An antibody Fv against an Aureobasidium thioesterase domain

A glutamate, one of two side by side in a loop, marks this site on a thioesterase domain-containing protein from Aureobasidium. Every structure and binding effect described here is computed, not measured.

Target: MPNPKDIPNPYEHPVYKDWAKKSPEERVKGLVEAHGTASEEPRFSDLLYHSTETSLPVQLLSVTQSSPTTASCTFTFKIPAYYTNGWSNMHGAAQTLIYDNLTTLALAPISKPGFWMLGGVSRVLDVKYLRPASVGEKVTVECEVVHVGRVQASLRGVMKDSKGRVLSTCEHDKTNIDPEVAKL

Starting Fv: VH: EVQLVESGGGLVQPGGSLRLSCAASGFDISDYYMHWVRQAPGQGLEWVAYIYLKYGSTSYADSVKGRFTISADTSKNTAYLQMNSLRAEDTAVYYCARMKISLDPFTFEIPEAYWGQGTLVTVSS VL: DIQMTQSPSSLSASVGDRVTITCRASQSSSSGVAWYQQKPGKAPKLLIYSNSYLQSGVPSRFSGSRSGTDFTLTISSLQPEDFATYYCQQFNRGTRQYTFGQGTKVEIK

This is the structural model for those sequences.
């Protein structure tokens, strides 16, 4: 990941235009859409955000912000065959990728320049796999900002099947990388 | 300032070969997607190929695959299009472009497009 | 590969009119659409990228949107300088190929 001090002012990136005026839902939805139109180069996360002949991208179901520092969001998608292991279940590493991406998006409602706007970097991704996540199953991923400070954030994720059964859980600890606004 | 200057166009017989050059200034071509786009007289735009040196990737339109080769020489800051087995339907103005049209939150690259003035290739007996 | 069917192929409109141009992608795997303006004898100019983001220096009367495989460029109030041909462009990540629509010529009455 490039060093933030070596790039142009990251808060001027077009995805953040009018950020202070956007609702929590508009912020998260805008990031999902930007990822869905992103990069000419293939990425590991492509099947999460992009349509294919065999899968639909992740969809945002809801966003709730209960305080200036607490928020949650819920996503849904259908488990694509590309993410599976040899037993027709979603690979554990793919679940970790999904949590890495989706729990980070829960920071958007509470973010501002200098404070989690760039999503931070992961220190810990702790995933517990409790039930098989079968190919073709529609799942929800419930993401939550549990605690956020100036430097560290604690995020939580839960993946459920269509019957509400918990398939896996995630604890995700991040470090803020936003440059100080006054030094830009 | 970003400038792209195409050269190497001209009249060529069917089956012949021609190499186009795109001399770039104001930026390092190894950091950007470099494209060739063509436009037949009175017709629309047709994408031809790109090269992205950072990842060593190239791509070609089906209409030119196997006949055209895109390449670059970073010491001269120049991209090339080698055109072989030319056909009448390859007659067009060929534009060189530095082009990025996807917004990517991970890269902080801002989409933009810079075009040269074009060079005419005529394939006729 | 993904084909972009652009409509209409041409139109005539008056200054002040709202103009809408549509591109339809043949498949849902398009990763984003750009819109270009080209005037006679000139190279194309990028107006919109990633479906709806306005390029710097482009007037706010231009906007873009997406609904499924339908992509729309709108000029809210046509100006004399908007006489040009307009093209959509998409990228297919699966094939790593770009495709332009066939173009829409906008003529000012």
């Amino acid at each position: 990941m490039p060093n933030p001090k070596d790039i142009p002012n990251p808060y001027e990136h077009p995805v953040y235009k009018d950020w202070a005026k956007k609702s929590p839902e508009e912020r998260v939805k805008g990031l999902v859409e930007a990822h869905g139109t992103a990069s000419e180069e293939p990425r590991f996360s492509d099947l999460l955000y992009h349509s294919t002949e065999t899968s639909l991208p992740v969809q945002l179901l809801s966003v709730t912000q209960s305080s200036p520092t607490t928020a949650s969001c819920t996503f849904t998608f259908k488990i694509p065959a590309y993410y599976t292991n040899g037993w027709s279940n979603m690979h554990g590493a793919a679940q970790t990728l999904i949590y890495d991406n989706l729990t980070t998006l829960a920071l958007a409602p509470i973010s501002k320049p200098g404070f989690w706007m760039l999503g931070g970097v992961s220190r810990v991704l702790d995933v517990k796999y409790l039930r098989p996540a079968s190919v073709g199953e529609k799942v929800t991923v419930e993401c939550e900002v549990v605690h956020v400070g100036r430097v560290q954030a604690s995020l939580r994720g839960v993946m459920k099947d269509s019957k509400g059964r918990v398939l896996s859980t995630c604890e995700h600890d991040k470090t803020n990388i936003d440059p100080e606004v006054a030094k830009l | 300032e970003v400038q792209l200057v195409e050269s190497g166009g001209g009249l060529v017989q069917p089956g012949g070969s021609l190499r186009l050059s795109c001399a770039a200034s104001g930026f390092d071509i190894s950091d950007y997607y470099m494209h060739w786009v063509r436009q037949a007289p009175g017709q629309g735009l047709e994408w031809v190929a790109y090269i992205y040196l950072k990842y060593g990737s190239t791509s070609y339109a089906d209409s030119v695959k196997g006949r055209f080769t895109i390449s670059a020489d970073t010491s001269k800051n120049t991209a090339y299009l080698q055109m072989n087995s030319l056909r009448a339907e390859d007659t067009a103005v060929y534009y060189c472009a530095r082009m990025k049209i996807s917004l990517d939150p991970f890269t902080f690259e801002i989409p933009e497009a810079y075009w040269g003035q074009g060079t005419l290739v005529t394939v006729s007996s | 590969d993904i084909q972009m069917t652009q409509s209409p192929s041409s139109l005539s409109a008056s200054v002040g009119d709202r103009v809408t141009i549509t591109c339809r992608a043949s498949q849902s795997s398009s990763s984003g659409v750009a819109w270009y303006q080209q005037k006679p004898g000139k190279a194309p100019k990028l107006l919109i990228y990633s479906n709806s983001y306005l390029q710097s220096g482009v007037p706010s009367r231009f906007s873009g949107s997406r609904s499924g495989t339908d992509f729309t460029l709108t000029i809210s109030s046509l100006q004399p300088e908007d006489f040009a041909t307009y093209y959509c462009q998409q990228f297919n990540r699966g094939t790593r190929q770009y495709t332009f629509g066939q173009g829409t010529k906008v003529e000012i009455k």

Binder residues carry H: for the heavy chain or L: for the light, and are numbered sequentially along each chain; target residues have no prefix. At the start, the glutamates Glu40 and Glu41 meet both chains, while CDR-H3 reaches across His13, His35 and Arg43. Each step is built on and compared with the best design so far, the parent.

Should H:Phe108→Leu, L:Ser31→Gly and L:Tyr98→Ile be avoided? Not necessarily; together they are predicted to be neutral, and the parent stays. The leucine, in CDR-H3, keeps Pro10 and trades Leu118 for Ile7. L:Gly31 gives up only faint contacts, while L:Ile98 lacks the hydroxyl that bonded to Glu40. A new hydrogen bond from L:Ser50 to Thr37 may compensate.

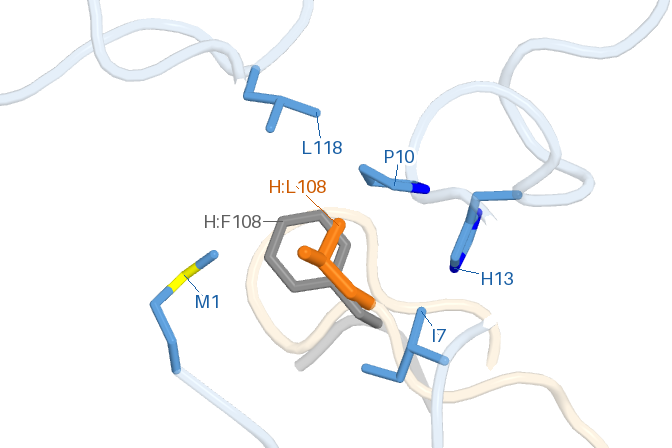
H:Phe108→Leu near Ile7, Pro10 and Leu118, with the old side chain gray, the new one orange and target residues blue. In every panel, a dashed line is a polar contact in that particular model; the text follows the consensus of the predictions, so the two can differ.

Does H:Ser102→Thr strengthen, weaken or preserve binding? It preserves it, by this estimate, and is not adopted. This CDR-H3 serine rests against Ala38. Threonine, one methyl larger, also reaches Thr37 and hydrogen-bonds to Glu40, but H:Tyr33 stops packing against Glu41, perhaps cancelling the gain.

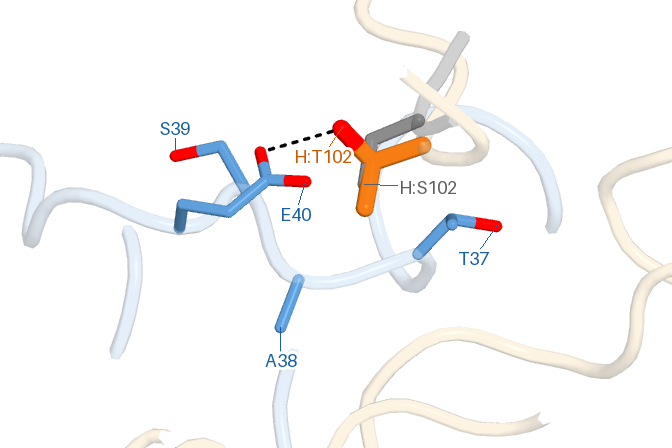
H:Ser102→Thr beside Thr37, Ala38 and Glu40.

Is L:Ser28→Asp harmful or helpful? Neither, the prediction suggests, so the parent stands. Old and new side chains alike only graze Ser51 from CDR-L1, so the added charge probably has little to act on.

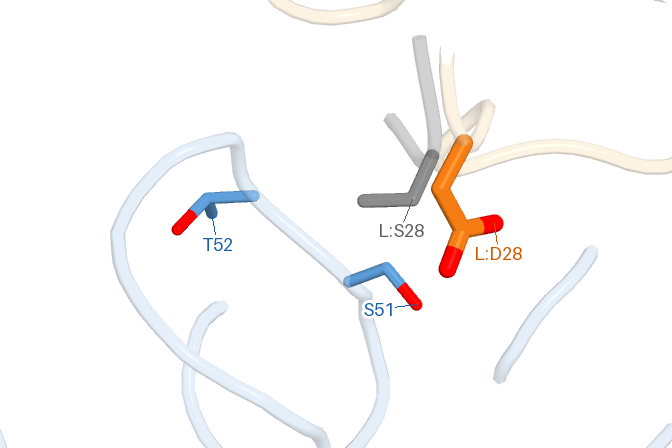
L:Ser28→Asp near Ser51 and Thr52.

Is H:Tyr33→Arg a swap to avoid? Not necessarily; it is neutral in the model and is set aside. The CDR-H1 tyrosine lies against both glutamates and hydrogen-bonds to Glu41. Arginine forms a salt bridge with Glu41 and bonds to the Glu40 backbone. However, H:Lys100 loses its bridge to Glu40 and H:Ser57 its bond to Glu41, so the new charge seems to replace interactions more than add them.

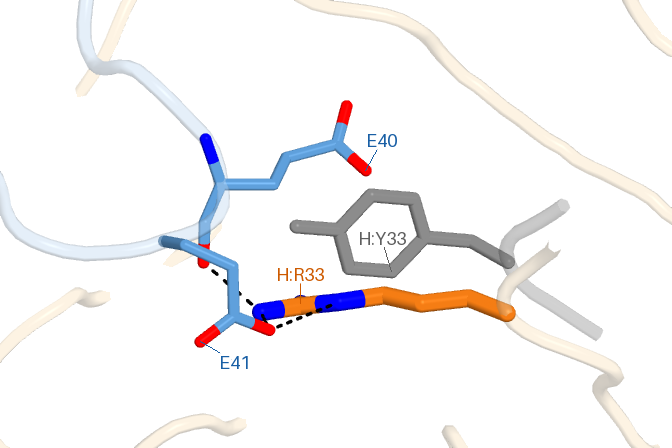
H:Tyr33→Arg facing Glu40 and Glu41.

What is the best estimate for H:Ser102→Arg, H:Asp104→Phe and L:Asn51→Gly together? Binding is expected to weaken, and the swaps are dropped. The arginine bonds to the backbone of Thr37 and Ala38. Phenylalanine keeps the aspartate's backbone bond to His13 but cannot replace its salt bridge with Arg43, a plausible cost, though no swap is isolated. L:51 has no lasting target contact either way.

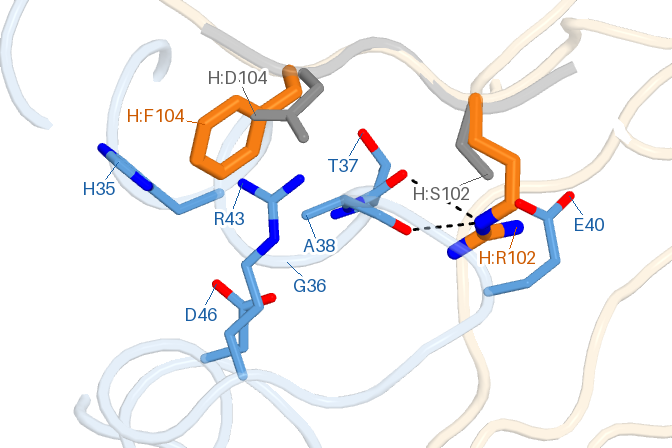
H:Asp104→Phe and H:Ser102→Arg near Thr37, Ala38 and Arg43.

Does H:Leu103→Glu hurt or help? It hurts badly, according to the prediction, and is discarded. The CDR-H3 leucine nestles against His13, Pro14 and Val15; with glutamate there, the complex cannot be placed with any confidence. Pressing a charge onto this largely nonpolar patch probably sheds water with too little in return.

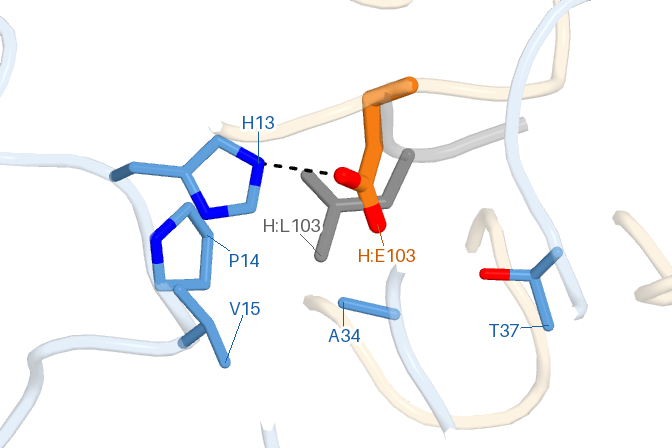
H:Leu103→Glu by His13, Pro14 and Val15.

Should a designer steer clear of H:Tyr55→Ser, H:Leu103→Ile and H:Glu109→Asp? Not necessarily; computed binding is about the same, and the parent remains. Isoleucine keeps the leucine's three partners and adds Ala34, consistent with a patch that likes hydrocarbon. In CDR-H2, serine replaces the ring's packing against Glu41 with a hydrogen bond. H:Asp109 loses only a glancing contact with His13.

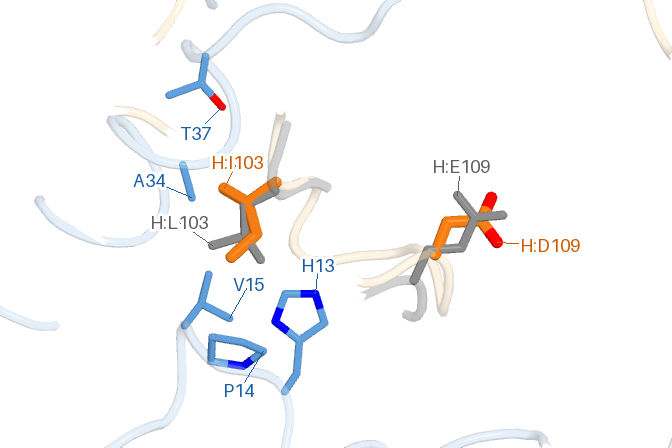
H:Leu103→Ile and H:Glu109→Asp near His13, Pro14, Val15 and Ala34.

Would H:Tyr52→His, L:Gly32→Asp and L:Tyr49→Arg strengthen, weaken or preserve binding? They preserve it, by this estimate, and are left behind. The smaller CDR-H2 ring loses Glu41, while L:Asp32 settles against Thr37. The framework arginine only brushes Pro14, as the tyrosine did. Elsewhere, hydrogen bonds to His13 and Ser39 disappear and one to Glu40 appears, with no evident net effect.

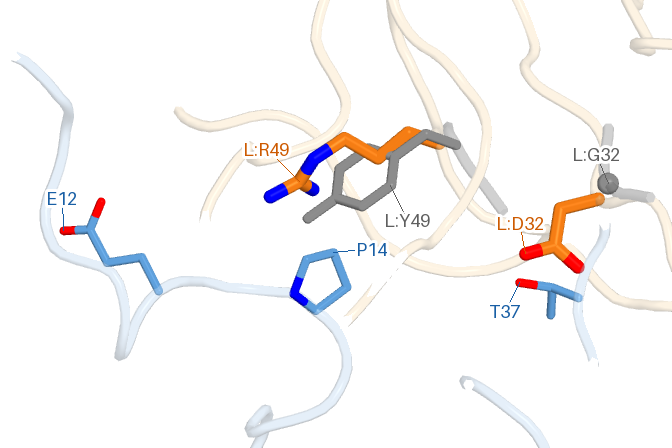
L:Gly32→Asp and L:Tyr49→Arg near Glu12, Pro14 and Thr37, with the old binder overlaid on the new pose.

Is H:Phe106→Glu harmful or helpful? Helpful, as modelled, and this design becomes the parent. The CDR-H3 phenylalanine lay against His35 and Arg43. Glutamate keeps the His35 contact and forms a salt bridge with Arg43, while H:Thr107 gains a backbone bond to His13. The acid likely suits this spot because a positive partner is within reach.

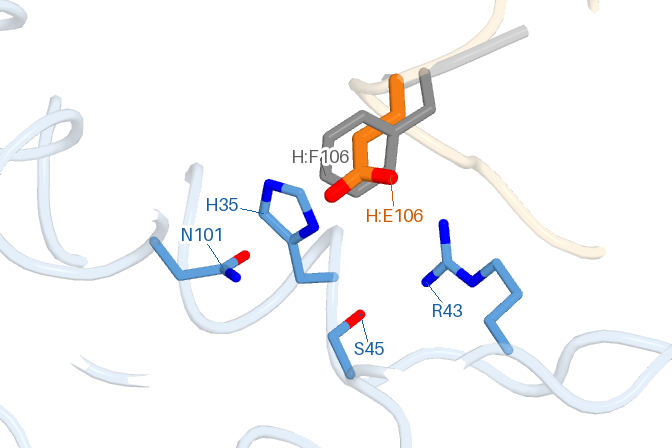
H:Phe106→Glu beside His35, Arg43 and Ser45.

Should H:Asp104→Ala, H:Phe108→Tyr and L:Tyr49→His be avoided? As a set, yes; predicted binding drops sharply, and the parent is kept. Alanine loses both the Arg43 salt bridge and the backbone bond to His13. H:Tyr108 leaves Pro10 and merely skims Pro2. Although L:His49 now leans on Pro14, CDR-H3 also lets go of Val15 and Ala38. The loop appears to loosen, but no single swap can be blamed.

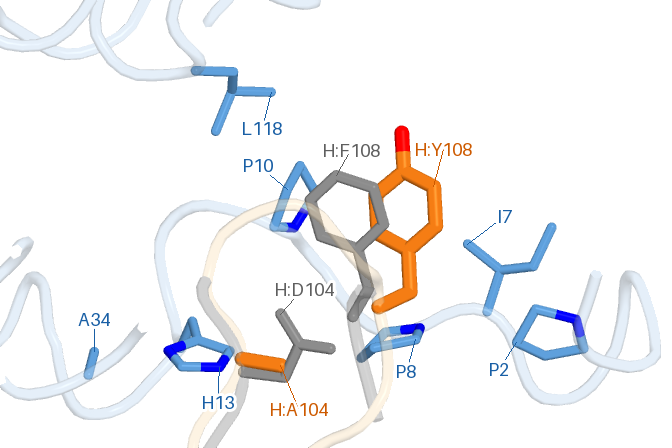
H:Phe108→Tyr and H:Asp104→Ala near Pro2, Pro10, His13 and Ala34.

How are H:Pro105→Ile, H:Phe108→Leu and L:Ser30→Tyr estimated to affect binding? They strengthen it, by this estimate, and all three pass into the new parent. Isoleucine keeps the proline's contacts with Ala34 and His35 and adds Val15. The leucine moves from Pro10 to His13 and Tyr16, bonding to His13 through its backbone. In CDR-L1, where serine had no stable contact, tyrosine covers His50, Ser51 and Thr52 and bonds to the backbone of Ser51 and Ala38. Bonds around the two glutamates also rearrange. The broader contact may explain the gain, but the credit belongs to the set; the same leucine was earlier part of a neutral step.

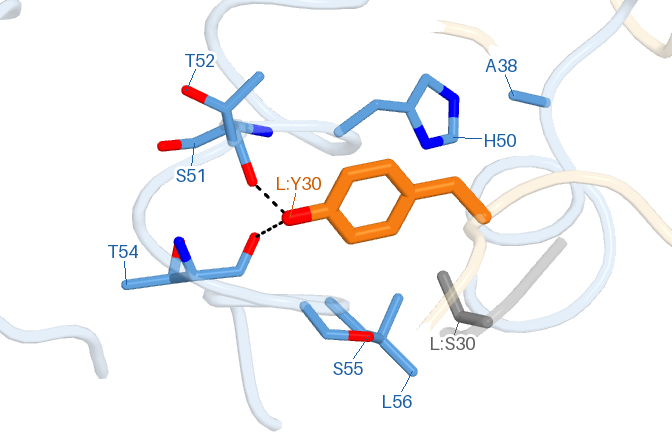
L:Ser30→Tyr near Ala38, His50, Ser51 and Thr52, with the old binder overlaid on the new pose.

Does L:Ser31→Thr help or harm? Neither, it appears from the model, so serine stays. Both residues sit at the fringe of Thr37 and Ala38, and threonine also grazes Ser39. The extra methyl seems to find little to pack against.

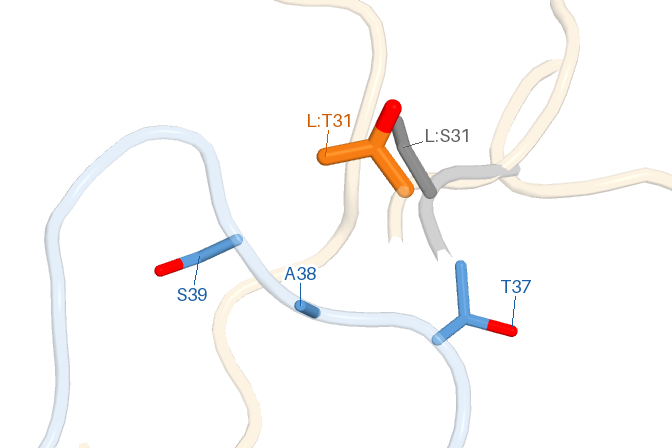
L:Ser31→Thr near Thr37, Ala38 and Ser39.

Are H:Tyr52→Arg, H:Thr58→Ile and L:Ser31→Thr best avoided? Together, yes; computed binding falls, and the parent holds. The tyrosine packed against Glu41 and hydrogen-bonded to it, whereas arginine hardly reaches it despite the opposite charge. H:Leu108 and H:Ile110 also lose interactions with His13. H:58 has no settled target contact, and L:Thr31, still peripheral, was neutral alone, so suspicion falls on the heavy-chain swaps, chiefly the arginine.

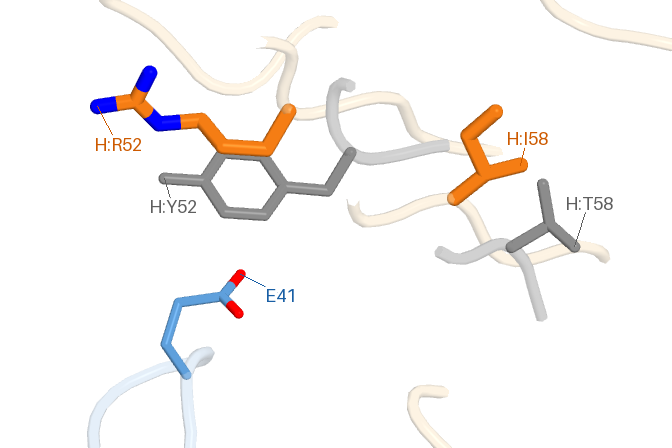
H:Tyr52→Arg and H:Thr58→Ile, shown with Glu41.

Do H:Ser102→Asp, L:Arg96→Val and L:Tyr98→Ser strengthen, weaken or preserve binding? They weaken it, by this estimate, and are not kept. The aspartate gives up the serine's bonds to Ala38 and Glu40 and puts a negative charge near Glu40. In CDR-L3, both smaller side chains lose their hydrogen bonds to that same glutamate. H:Lys100 regains a salt bridge there, apparently too little to offset the combined losses.

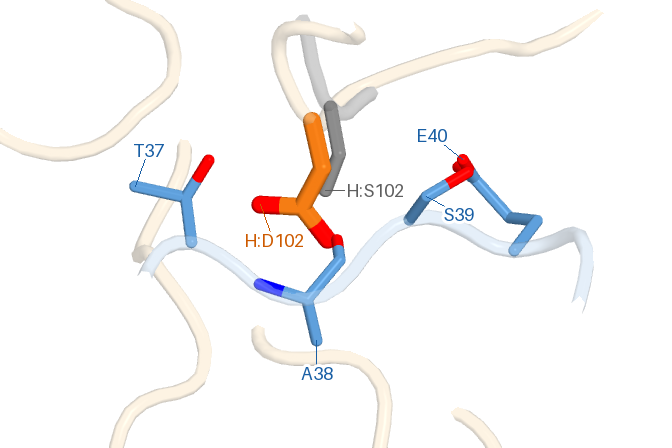
H:Ser102→Asp beside Ala38, Ser39 and Glu40.

Which design comes out best overall? The one carrying H:Pro105→Ile, H:Phe106→Glu, H:Phe108→Leu and L:Ser30→Tyr. It is predicted to bind far better than the start, with moderate confidence in its modelled interface.

Final Fv: VH: EVQLVESGGGLVQPGGSLRLSCAASGFDISDYYMHWVRQAPGQGLEWVAYIYLKYGSTSYADSVKGRFTISADTSKNTAYLQMNSLRAEDTAVYYCARMKISLDIETLEIPEAYWGQGTLVTVSS VL: DIQMTQSPSSLSASVGDRVTITCRASQSSYSGVAWYQQKPGKAPKLLIYSNSYLQSGVPSRFSGSRSGTDFTLTISSLQPEDFATYYCQQFNRGTRQYTFGQGTKVEIK

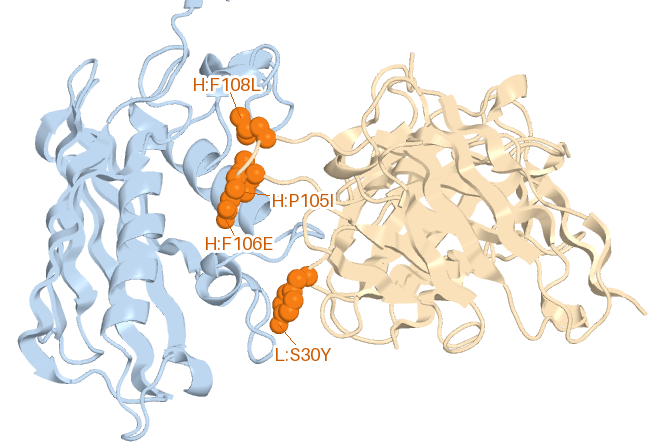
The whole final complex, with the target pale blue, the binder pale orange and side chains that differ from the start as orange spheres.

What does this target want from a binder? Along His13 to Tyr16 and the nearby Ala34, the predictions favor nonpolar side chains: leucine or isoleucine at H:103, with isoleucine at H:105 and leucine at H:108. At Arg43 they favor acids. Glutamate at H:106 is the one swap that improves the prediction alone, and both sets that remove H:Asp104 fare worse.

Around Glu40 and Glu41, the favored design offers rings and hydrogen-bond donors from H:Tyr33, H:Tyr52, H:Lys100, L:Arg96 and L:Tyr98, with a small, uncharged residue at H:102. L:Arg93 pairs with Asp46, and L:Tyr30, supported only as part of a set, extends the interface over His50 to Thr52.

The predictions argue most clearly against an acid at H:103, and more tentatively against adding one beside Glu40 while removing that glutamate's partners. Extra arginines near the acidic loop bring no predicted gain, and neither do small changes at L:28 or L:31.